Design review of a nanobody against the bacterial epoxyqueuosine reductase QueH

Target sequence, QueH: MKEKLLLHSCCGPCSTACIERLFPDYEITVFYYNPCITDTEEYMKRRESQIRFIEAMNRQHEAPEDRIRFADGDRDTEEYFRRVRGLEQEPEGGARCTVCFRQRLEESARYAKEHGFPLFTTTLTVSPHKDYPLISGIGKDIARETEGVEFLDIDFKKKAGFQRSVALSKEYGLYRQNFCGCEFSRRV

Starting nanobody (VHH) sequence: QVQLQESGGGLVQPGGSLRLSCAASGGDFSFMNMSWVRQAPGEGREWVSSIDGNGKFTFYADSVKGRFTIARDNVKNTLYLLMDSLKSDDTAVYYCAKTAHIIGIGEYEHWGQGTQVTVSS

The predicted pose of the binder on its target:
Amino acid sequence: MKEKLLLHSCCGPCSTACIERLFPDYEITVFYYNPCITDTEEYMKRRESQIRFIEAMNRQHEAPEDRIRFADGDRDTEEYFRRVRGLEQEPEGGARCTVCFRQRLEESARYAKEHGFPLFTTTLTVSPHKDYPLISGIGKDIARETEGVEFLDIDFKKKAGFQRSVALSKEYGLYRQNFCGCEFSRRV
Amino acid sequence: QVQLQESGGGLVQPGGSLRLSCAASGGDFSFMNMSWVRQAPGEGREWVSSIDGNGKFTFYADSVKGRFTIARDNVKNTLYLLMDSLKSDDTAVYYCAKTAHIIGIGEYEHWGQGTQVTVSS
Repeated sequence: MKEKLLLHSCCGPCSTACIERLFPDYEITVFYYNPCITDTEEYMKRRESQIRFIEAMNRQHEAPEDRIRFADGDRDTEEYFRRVRGLEQEPEGGARCTVCFRQRLEESARYAKEHGFPLFTTTLTVSPHKDYPLISGIGKDIARETEGVEFLDIDFKKKAGFQRSVALSKEYGLYRQNFCGCEFSRRV
Repeated sequence: QVQLQESGGGLVQPGGSLRLSCAASGGDFSFMNMSWVRQAPGEGREWVSSIDGNGKFTFYADSVKGRFTIARDNVKNTLYLLMDSLKSDDTAVYYCAKTAHIIGIGEYEHWGQGTQVTVSS
């Protein structure tokens, strides 16, 4: 019997290799929560890509314990702006991104507790541009403060995870983006 | 605070049609995933249909597939259920509900008061 897992997802392409690695052992619910993607069109394109991948996986796997679920988080864009106020000029990978990771992981843990998930993790660690030790530390801190919920500490970059996510995204024809989605990370 | 109010129920003959409406207030409707759920007398709740916030993805229970159509109007903040080829088995109180889950049946966060649909000859 597969253990229930909430997988925070930043985008469909990032989630592909993560889902493939987790699939044998976990009953996966993909949690799409990205308040930093304040452009509605970009938010919806990434969301569509995620849903299309889940549907494609579910068409290939009919057992009930293999069904991958999809849940939306709230937009929470106002809370994002409140948290990052004063950090708009920080470089990518600096204090603003730390606040962003914390917001996403906090809500993932809250959702996991409210909906009976004993475990959560995140696709954020698959990206070569994201700091695994930082993300892992945040996830562990949040889990210590969230009764009944544990953080599954995986560096998804390991075992060529990023390269695998590129290959799977191409195979499934998924929308691929060239920026993290945060408006403050864009160059004019 | 999300508030949902169903309307459009009534008495109809087998083979007939109805359109149910659900007026939403107290939140950003365009980001709410919505479901129709029904409850026949003496029965538990039965999921009928779901639609995502932008209306791009729709899902139906096998019992209503091909006969019912879920739709939404995000300008009017209204959810619809278009019911065709009604059968006596469709007799129930119909509720609209807000949910985070559009793939898989999940818990419902807010409910309306319900509208009665009765199909009888």

The site on QueH comprised a helix running through Met44 to Asn58, a loop and strand spanning Arg67 to Asp72, and a second helix bearing Tyr111 and His115. The starting binder laid CDR2 against the first helix and CDR3 along the strand, with CDR1 adding hydrogen bonds to both. Residues are numbered sequentially along each chain, without an antibody numbering scheme.

All structures and effects on binding here were computed, so they are plausible estimates rather than measurements. Each trial made two replacements in the parent sequence, meaning the best design up to that point, and was judged against it.

Trial 1. The replacements were H101I and I105D, both in CDR3. His101 had rested on target Ala71 and hydrogen-bonded to target Tyr111, while Ile105 had no lasting contact. The predicted effect on binding was a large improvement, and the variant became the parent sequence. Ile101 lay against target Arg69 and Ala71, and Asp105 made a backbone hydrogen bond with that arginine. Binder Ile102 gained a backbone bond to target Phe70, although binder Asn33 lost its bond to target Arg47. A beta-branched residue such as isoleucine favors an extended backbone, which may have helped CDR3 pair with the strand.

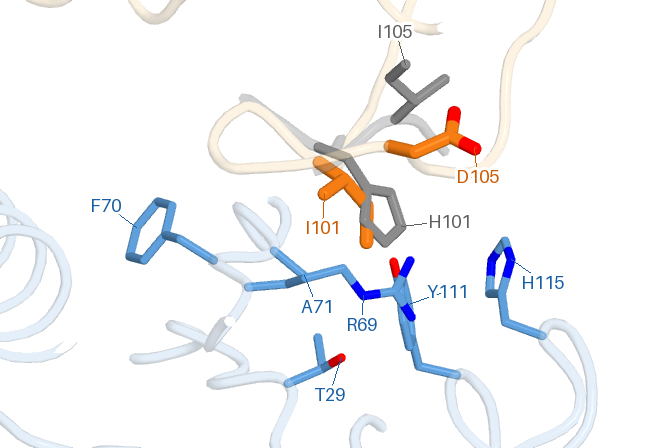
H101I and I105D near target Arg69, Ala71 and Tyr111, with old side chains in gray, new ones in orange and target residues in blue. The close-ups each come from a single predicted structure, whose polar contacts are dashed; the description keeps to bonds found in a majority of the models.

Trial 2. N54T in CDR2 was combined with A100T in CDR3. Asn54 had grazed target Met44, and Ala100 had shared a backbone hydrogen bond with target Asp72. Upon these replacements, the complex was predicted to form far more readily, and both were carried forward. Thr54 still only brushed the methionine. Thr100 kept the backbone bond and added both packing and a hydrogen bond with target Tyr111, while binder Asp52 settled against target Arg47. Threonine's hydroxyl and methyl groups plausibly suited the partly polar tyrosine, though neither replacement was tested alone.

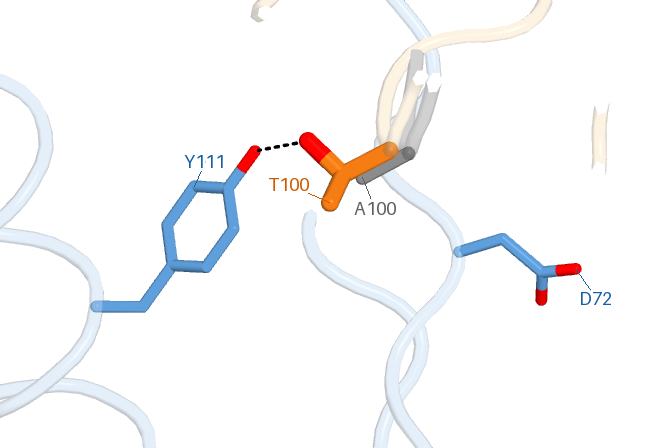
A100T beside target Asp72 and Tyr111.

Trial 3. K56L in CDR2 came with G104W in CDR3. Lys56 had formed a salt bridge with target Glu48, and Gly104 had lightly touched target Arg69. The pair was likely a large setback for predicted binding and was not kept. Leu56 could not form the bridge. Trp104 lay against target Arg67 and Arg69, but its neighbor Ile103 lost its backbone bond to target Phe70, and binder framework residue Asp62 lost a salt bridge to target Arg67. The bulky indole may have disturbed the strand pairing.

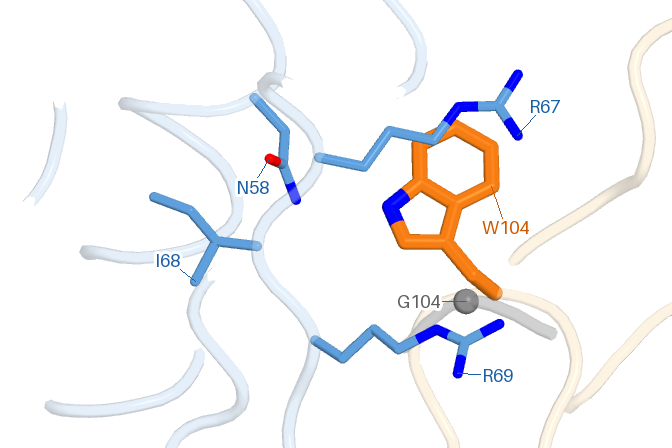
G104W with target Asn58, Arg67 and Arg69.

Trial 4. I103Y and E107V both altered CDR3. Ile103 had nestled among target Ile51, Ile54, Arg69 and Phe70, bonding to the backbone of the last. Glu107 had a salt bridge to target Arg69 and a hydrogen bond to target His115. The computed effect on binding was a large reduction, so the parent sequence stayed. Tyr103 met target Ile54, Asn58 and Arg67 and lacked the backbone bond, while Val107 retained only packing against the histidine. The tyrosine ring was probably too large for the space between helix and strand.

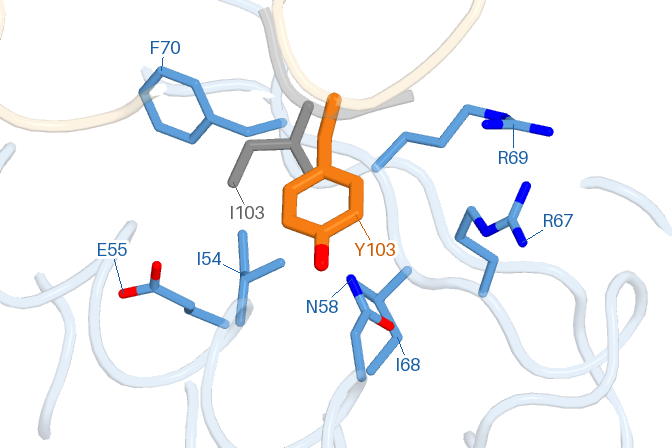
I103Y among target Ile54, Asn58, Arg67 and Phe70.

Trial 5. I103T was paired with G106P in CDR3. Ile103 had spanned the target's helix and strand, and Gly106 had skimmed target Arg69. With these replacements, the modelled complex formed far less readily, and they were dropped. Thr103 hydrogen-bonded to the backbone of target Ile68 and Phe70 but packed only against target Ile54. Pro106 made no steady contact. Polar bonds seemingly did not repay the lost hydrophobic contact, and proline may also have constrained the loop.

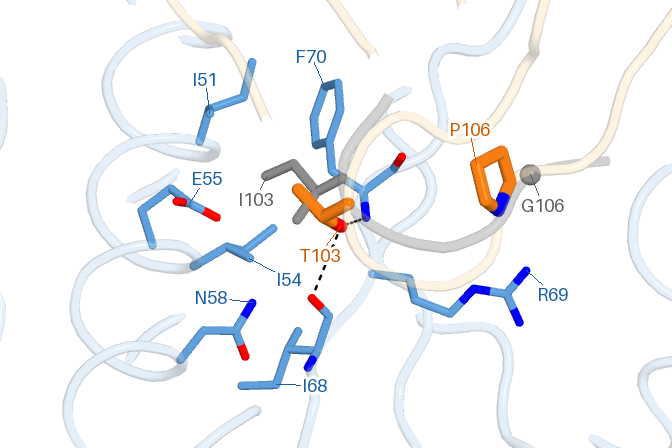
I103T and G106P near target Ile54, Ile68, Arg69 and Phe70.

Trial 6. T100Y and I101M changed adjacent CDR3 residues. Thr100 had hydrogen-bonded to target Tyr111, and Ile101 had covered target Arg69, Phe70 and Ala71. By prediction, this was likely a setback, and the parent sequence was retained. Tyr100 still touched the target tyrosine, without the hydrogen bond. Met101 no longer reached target Phe70, and binder Asp105 lost its bond to target Arg69. Removing two beta-branched residues may have loosened this stretch.

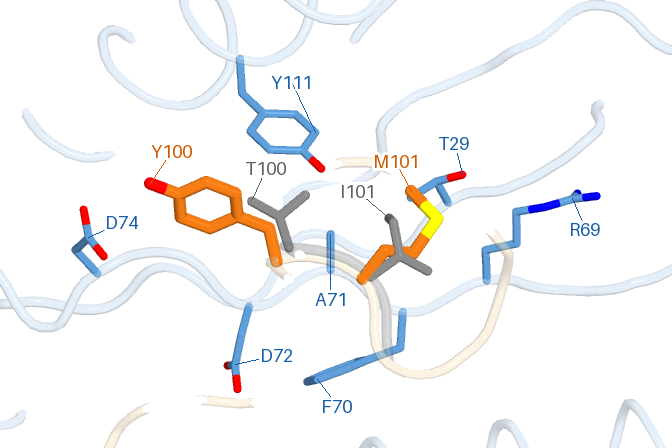
T100Y and I101M beside target Arg69, Ala71, Asp72 and Tyr111.

Trial 7. F57Q in CDR2 accompanied I103K in CDR3. Phe57 had lain across target Glu48 and Ile51, and Ile103 had shared that isoleucine while also contacting the strand. The predicted effect on binding was a large reduction, and neither was kept. The variant could not be placed reliably on QueH, so no new contacts could be assigned. Putting polar side chains at two hydrophobic contact points was a plausible cause.

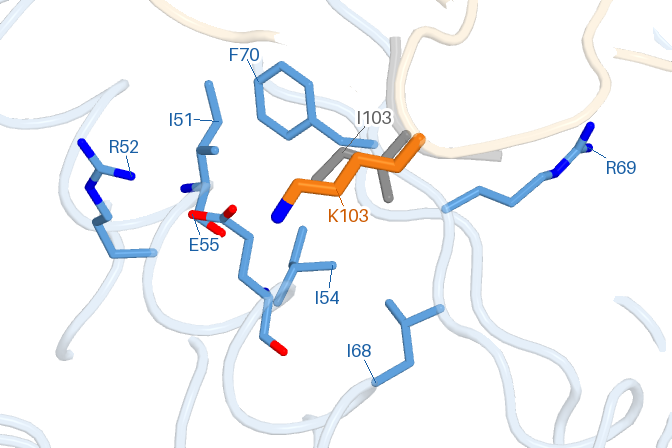
I103K, with the variant laid onto the earlier design's pose, near target Ile51, Ile54 and Phe70.

Trial 8. N33S in CDR1 was joined by F57L in CDR2. Asn33 had hydrogen-bonded to target Asp72, and Phe57 had covered target Glu48 and Ile51. Upon these replacements, the complex was expected to form far less readily, and the variant was set aside. Ser33 hardly reached the aspartate, and Leu57 only grazed target Arg47 and Ile51. The salt bridge from binder Lys56 to target Glu48 also disappeared. Both new side chains were probably too short for their partners.

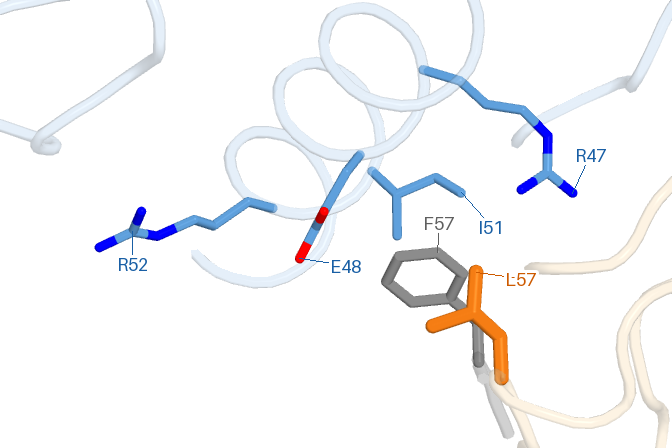
F57L facing target Arg47, Glu48 and Ile51.

Trial 9. I101L and E107D were made in CDR3. Ile101 had rested on the target strand from Arg69 to Ala71, and Glu107 had engaged target Arg69 and His115. The pair was likely a setback in modelled binding and was not adopted. Leu101 lost contact with target Phe70, while Asp107 held the histidine but gave up the salt bridge. Leucine may have supported the extended backbone less well than isoleucine, though the two effects could not be separated.

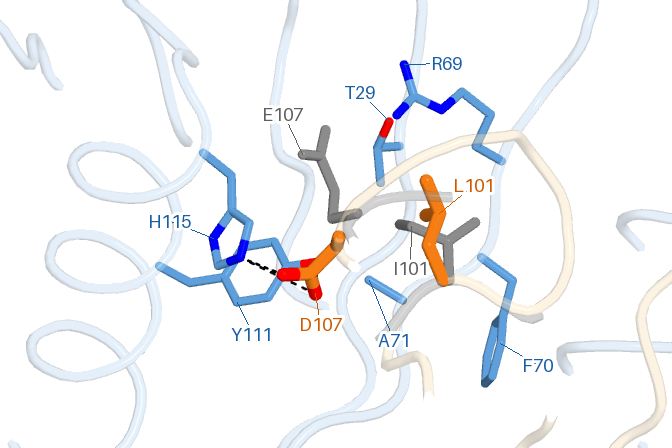
I101L and E107D with target Arg69, Phe70, Ala71 and His115.

Trial 10. N33I in CDR1 came with I103N in CDR3. Asn33 had bonded to target Asp72, and Ile103 had sat against target Ile51, Ile54, Arg69 and Phe70. The computed effect on binding was a reduction, leaving the parent sequence unchanged. Ile33 packed against target Arg47, Phe70 and Asp72, and binder Phe31 gained contacts, but binder Asp52 lost its salt bridge to target Arg47. Asn103 made only hydrogen bonds to the backbone of target Ile68 and Phe70. The extra CDR1 contact apparently did not offset the losses in the other loops.

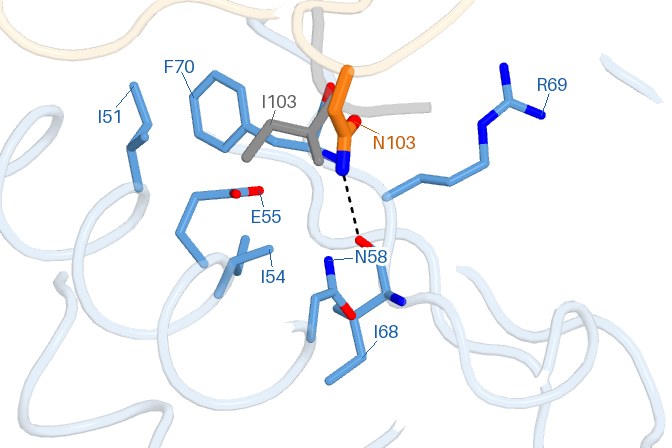
I103N among target Ile51, Ile54, Ile68 and Phe70.

Trial 11. F57I and F59Y changed the CDR2 aromatics. Phe57 had leaned on target Glu48 and Ile51, and Phe59 on target Ile51 and Glu55. With both replaced, the complex was predicted to form far less readily, and the variant was dropped. Ile57 touched only the target isoleucine, which Tyr59 left while gaining a hydrogen bond to target Glu55. Binder Lys56 and Asp62 lost their salt bridges. Thinner coverage of the helix probably outweighed the new bond.

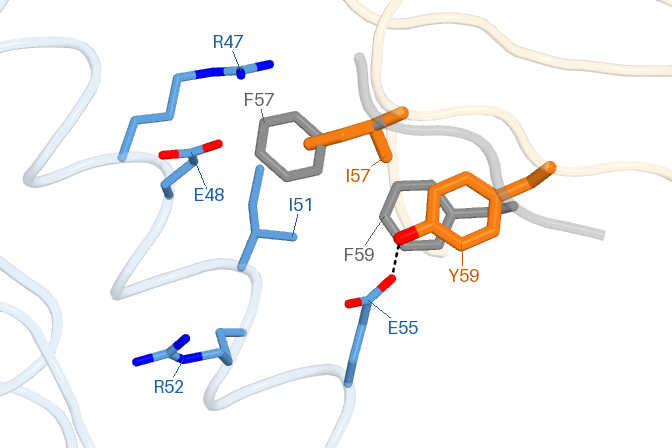
F57I and F59Y along target Glu48, Ile51 and Glu55.

Trial 12. T54W was combined with F57I in CDR2. Thr54 had just reached target Met44, and Phe57 had covered target Glu48 and Ile51. This was likely a large setback for computed binding, and neither replacement was kept. Trp54 packed against the methionine, but Ile57 made only glancing contact with target Arg47 and Ile51. Added bulk at the edge of the site seemingly could not stand in for a flat ring on the helix.

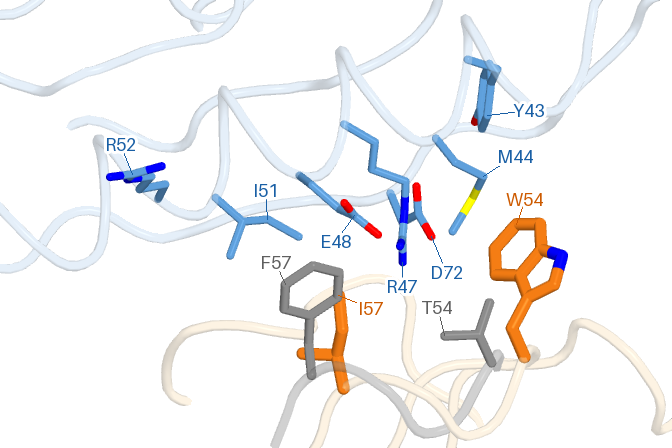
T54W and F57I near target Met44, Arg47, Glu48 and Ile51.

Trial 13. I102V and G104Q were made in CDR3. Ile102 had met target Phe70 through packing and a backbone hydrogen bond, and Gly104 had brushed target Arg69. The predicted effect on binding was a large reduction, so the parent sequence stayed. No dependable bound arrangement emerged to explain it. Valine may have covered the ring less well, or the loop may have needed glycine's backbone freedom.

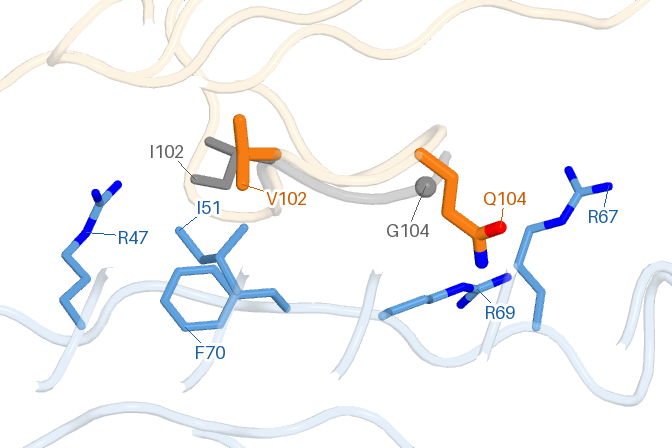
I102V and G104Q with target Arg67, Arg69 and Phe70.

Trial 14. T100I accompanied I101M in CDR3. Thr100 had bonded to target Asp72 and Tyr111, and Ile101 had lain along the target strand. Upon these replacements, the modelled complex formed less readily, and they were not carried forward. Ile100 kept the backbone bond and packed against target Ala71 and Tyr111, but had no hydroxyl to offer the tyrosine. Met101 exchanged target Phe70 for target Thr29. The missing hydrogen bond, methionine's flexibility, or both may have been responsible.

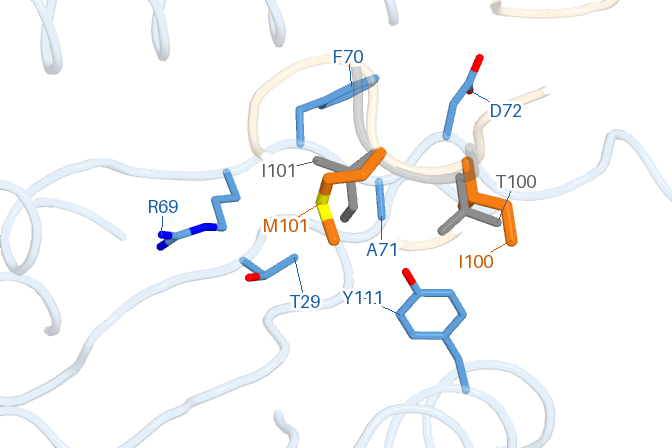
T100I and I101M beside target Thr29, Ala71, Asp72 and Tyr111.

Trial 15. K56R in CDR2 was paired with E107G in CDR3. Lys56 had a salt bridge to target Glu48, while Glu107 had one to target Arg69 and a hydrogen bond to target His115. The pair was likely an improvement in predicted binding, and the variant became the parent sequence. Arg56 kept the bridge despite lying near the like charge of target Arg52. Gly107 only skimmed target Tyr111 and His115. These contacts did not explain the gain, but they suggested that the binder glutamate's interactions were dispensable.

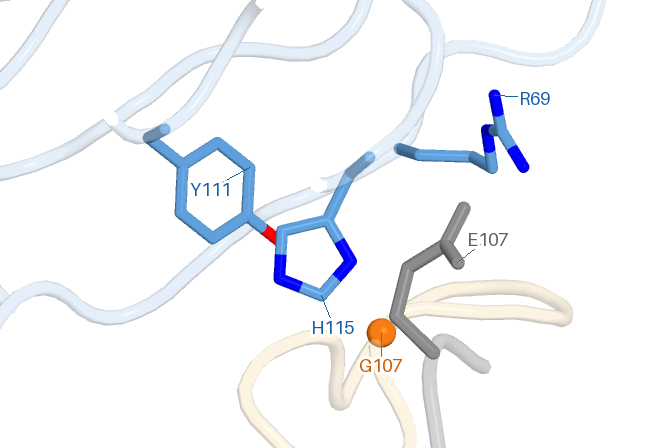
E107G near target Arg69, Tyr111 and His115.

Trial 16. N33S in CDR1 came with I101M in CDR3. In the new parent sequence, Asn33 had bonded to target Asp72, and Ile101 had rested on target Arg69 and Ala71. The computed effect on binding was a reduction, and the variant was set aside. Ser33 lost the hydrogen bond, while Met101 kept the same partners. Serine's shorter reach was a plausible cause, though a more flexible side chain at 101 may have contributed.

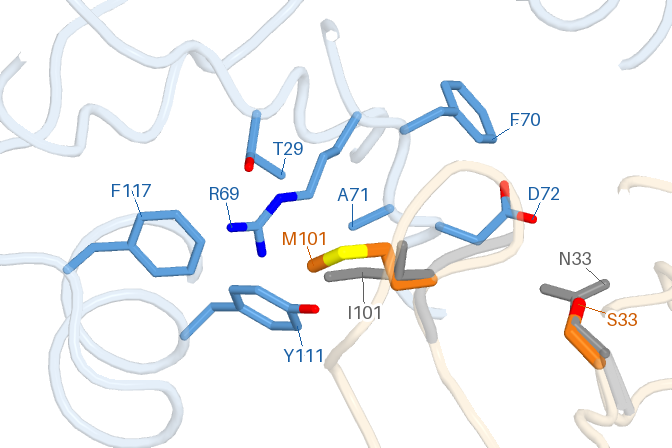
N33S and I101M with target Arg69, Ala71 and Asp72.

Trial 17. F57L and F59I were made in CDR2. Phe57 had covered target Glu48, Ile51 and Arg52, and Phe59 had leaned on target Glu55. With these replacements, the complex was expected to form far less readily, and both were dropped. Leu57 retained only the target isoleucine, Ile59 scarcely met its glutamate, and binder Arg56 lost its salt bridge. Aliphatic side chains apparently could not cover the helix as broadly as the rings had.

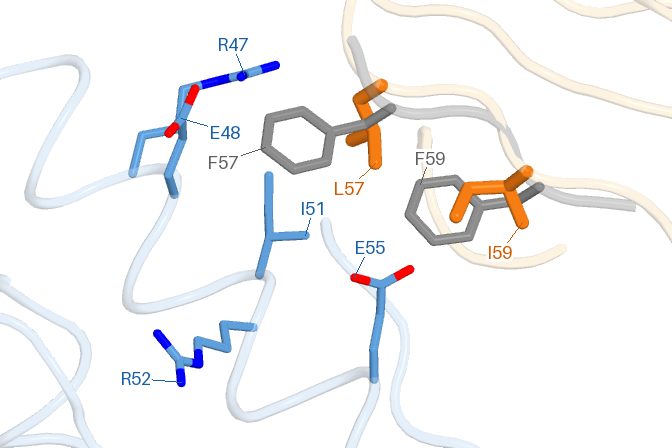
F57L and F59I facing target Glu48, Ile51, Arg52 and Glu55.

Trial 18. F59I in CDR2 was joined by I102L in CDR3. Phe59 had contacted target Glu55, and Ile102 had paired with target Phe70. By prediction, this was likely a setback, and the parent sequence stood. Ile59 had no lasting contact, whereas Leu102 preserved both packing and the backbone bond. Loss of the ring was the more visible explanation, although a cost from leucine could not be excluded.

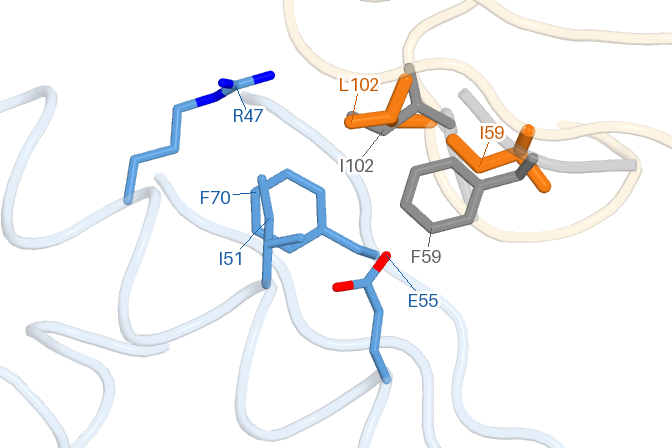
F59I and I102L near target Ile51, Glu55 and Phe70.

The best design overall came from trial 15. It carried N54T, K56R, A100T, H101I, I105D and E107G, had a confidently modelled interface, and was predicted to bind far better than the starting nanobody.

Final sequence: QVQLQESGGGLVQPGGSLRLSCAASGGDFSFMNMSWVRQAPGEGREWVSSIDGTGRFTFYADSVKGRFTIARDNVKNTLYLLMDSLKSDDTAVYYCAKTTIIIGDGGYEHWGQGTQVTVSS

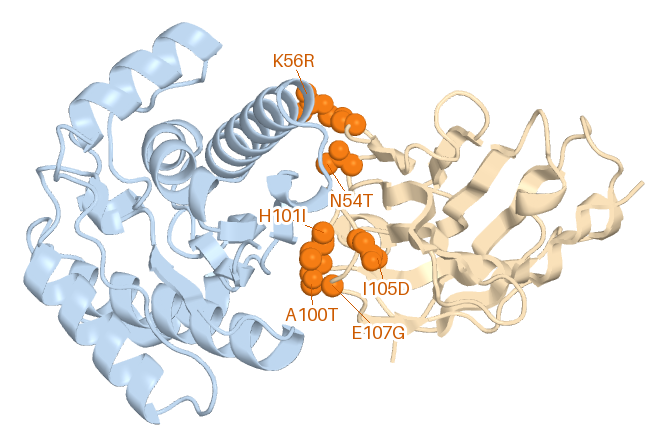
The whole final complex, with the target in pale blue, the binder in pale orange and side chains that differ from the start as orange spheres.

Because replacements came in pairs, preferences at single positions remain inferences. The predictions favored a CDR3 whose backbone paired with target Phe70 and Asp72 through a run of beta-branched residues. That meant threonine at binder position 100, hydrogen-bonding to target Tyr111, and isoleucines at 101 to 103, the last fitting between helix and strand. The favored loop continued with glycine at 104, 106 and 107 and aspartate at 105.

Along the target helix, the predictions favored phenylalanines at binder positions 57 and 59. Polar contacts flanked them, joining binder Asp52 to target Arg47, a positive residue at binder position 56 to target Glu48, binder Asp62 to target Arg67, and binder Asn33 to target Asp72. Designs fared worse when they removed either CDR2 ring, put a polar or aromatic residue at 103, gave 104 a side chain, lost the threonine at 100, or used leucine or methionine at 101, even where new contacts appeared.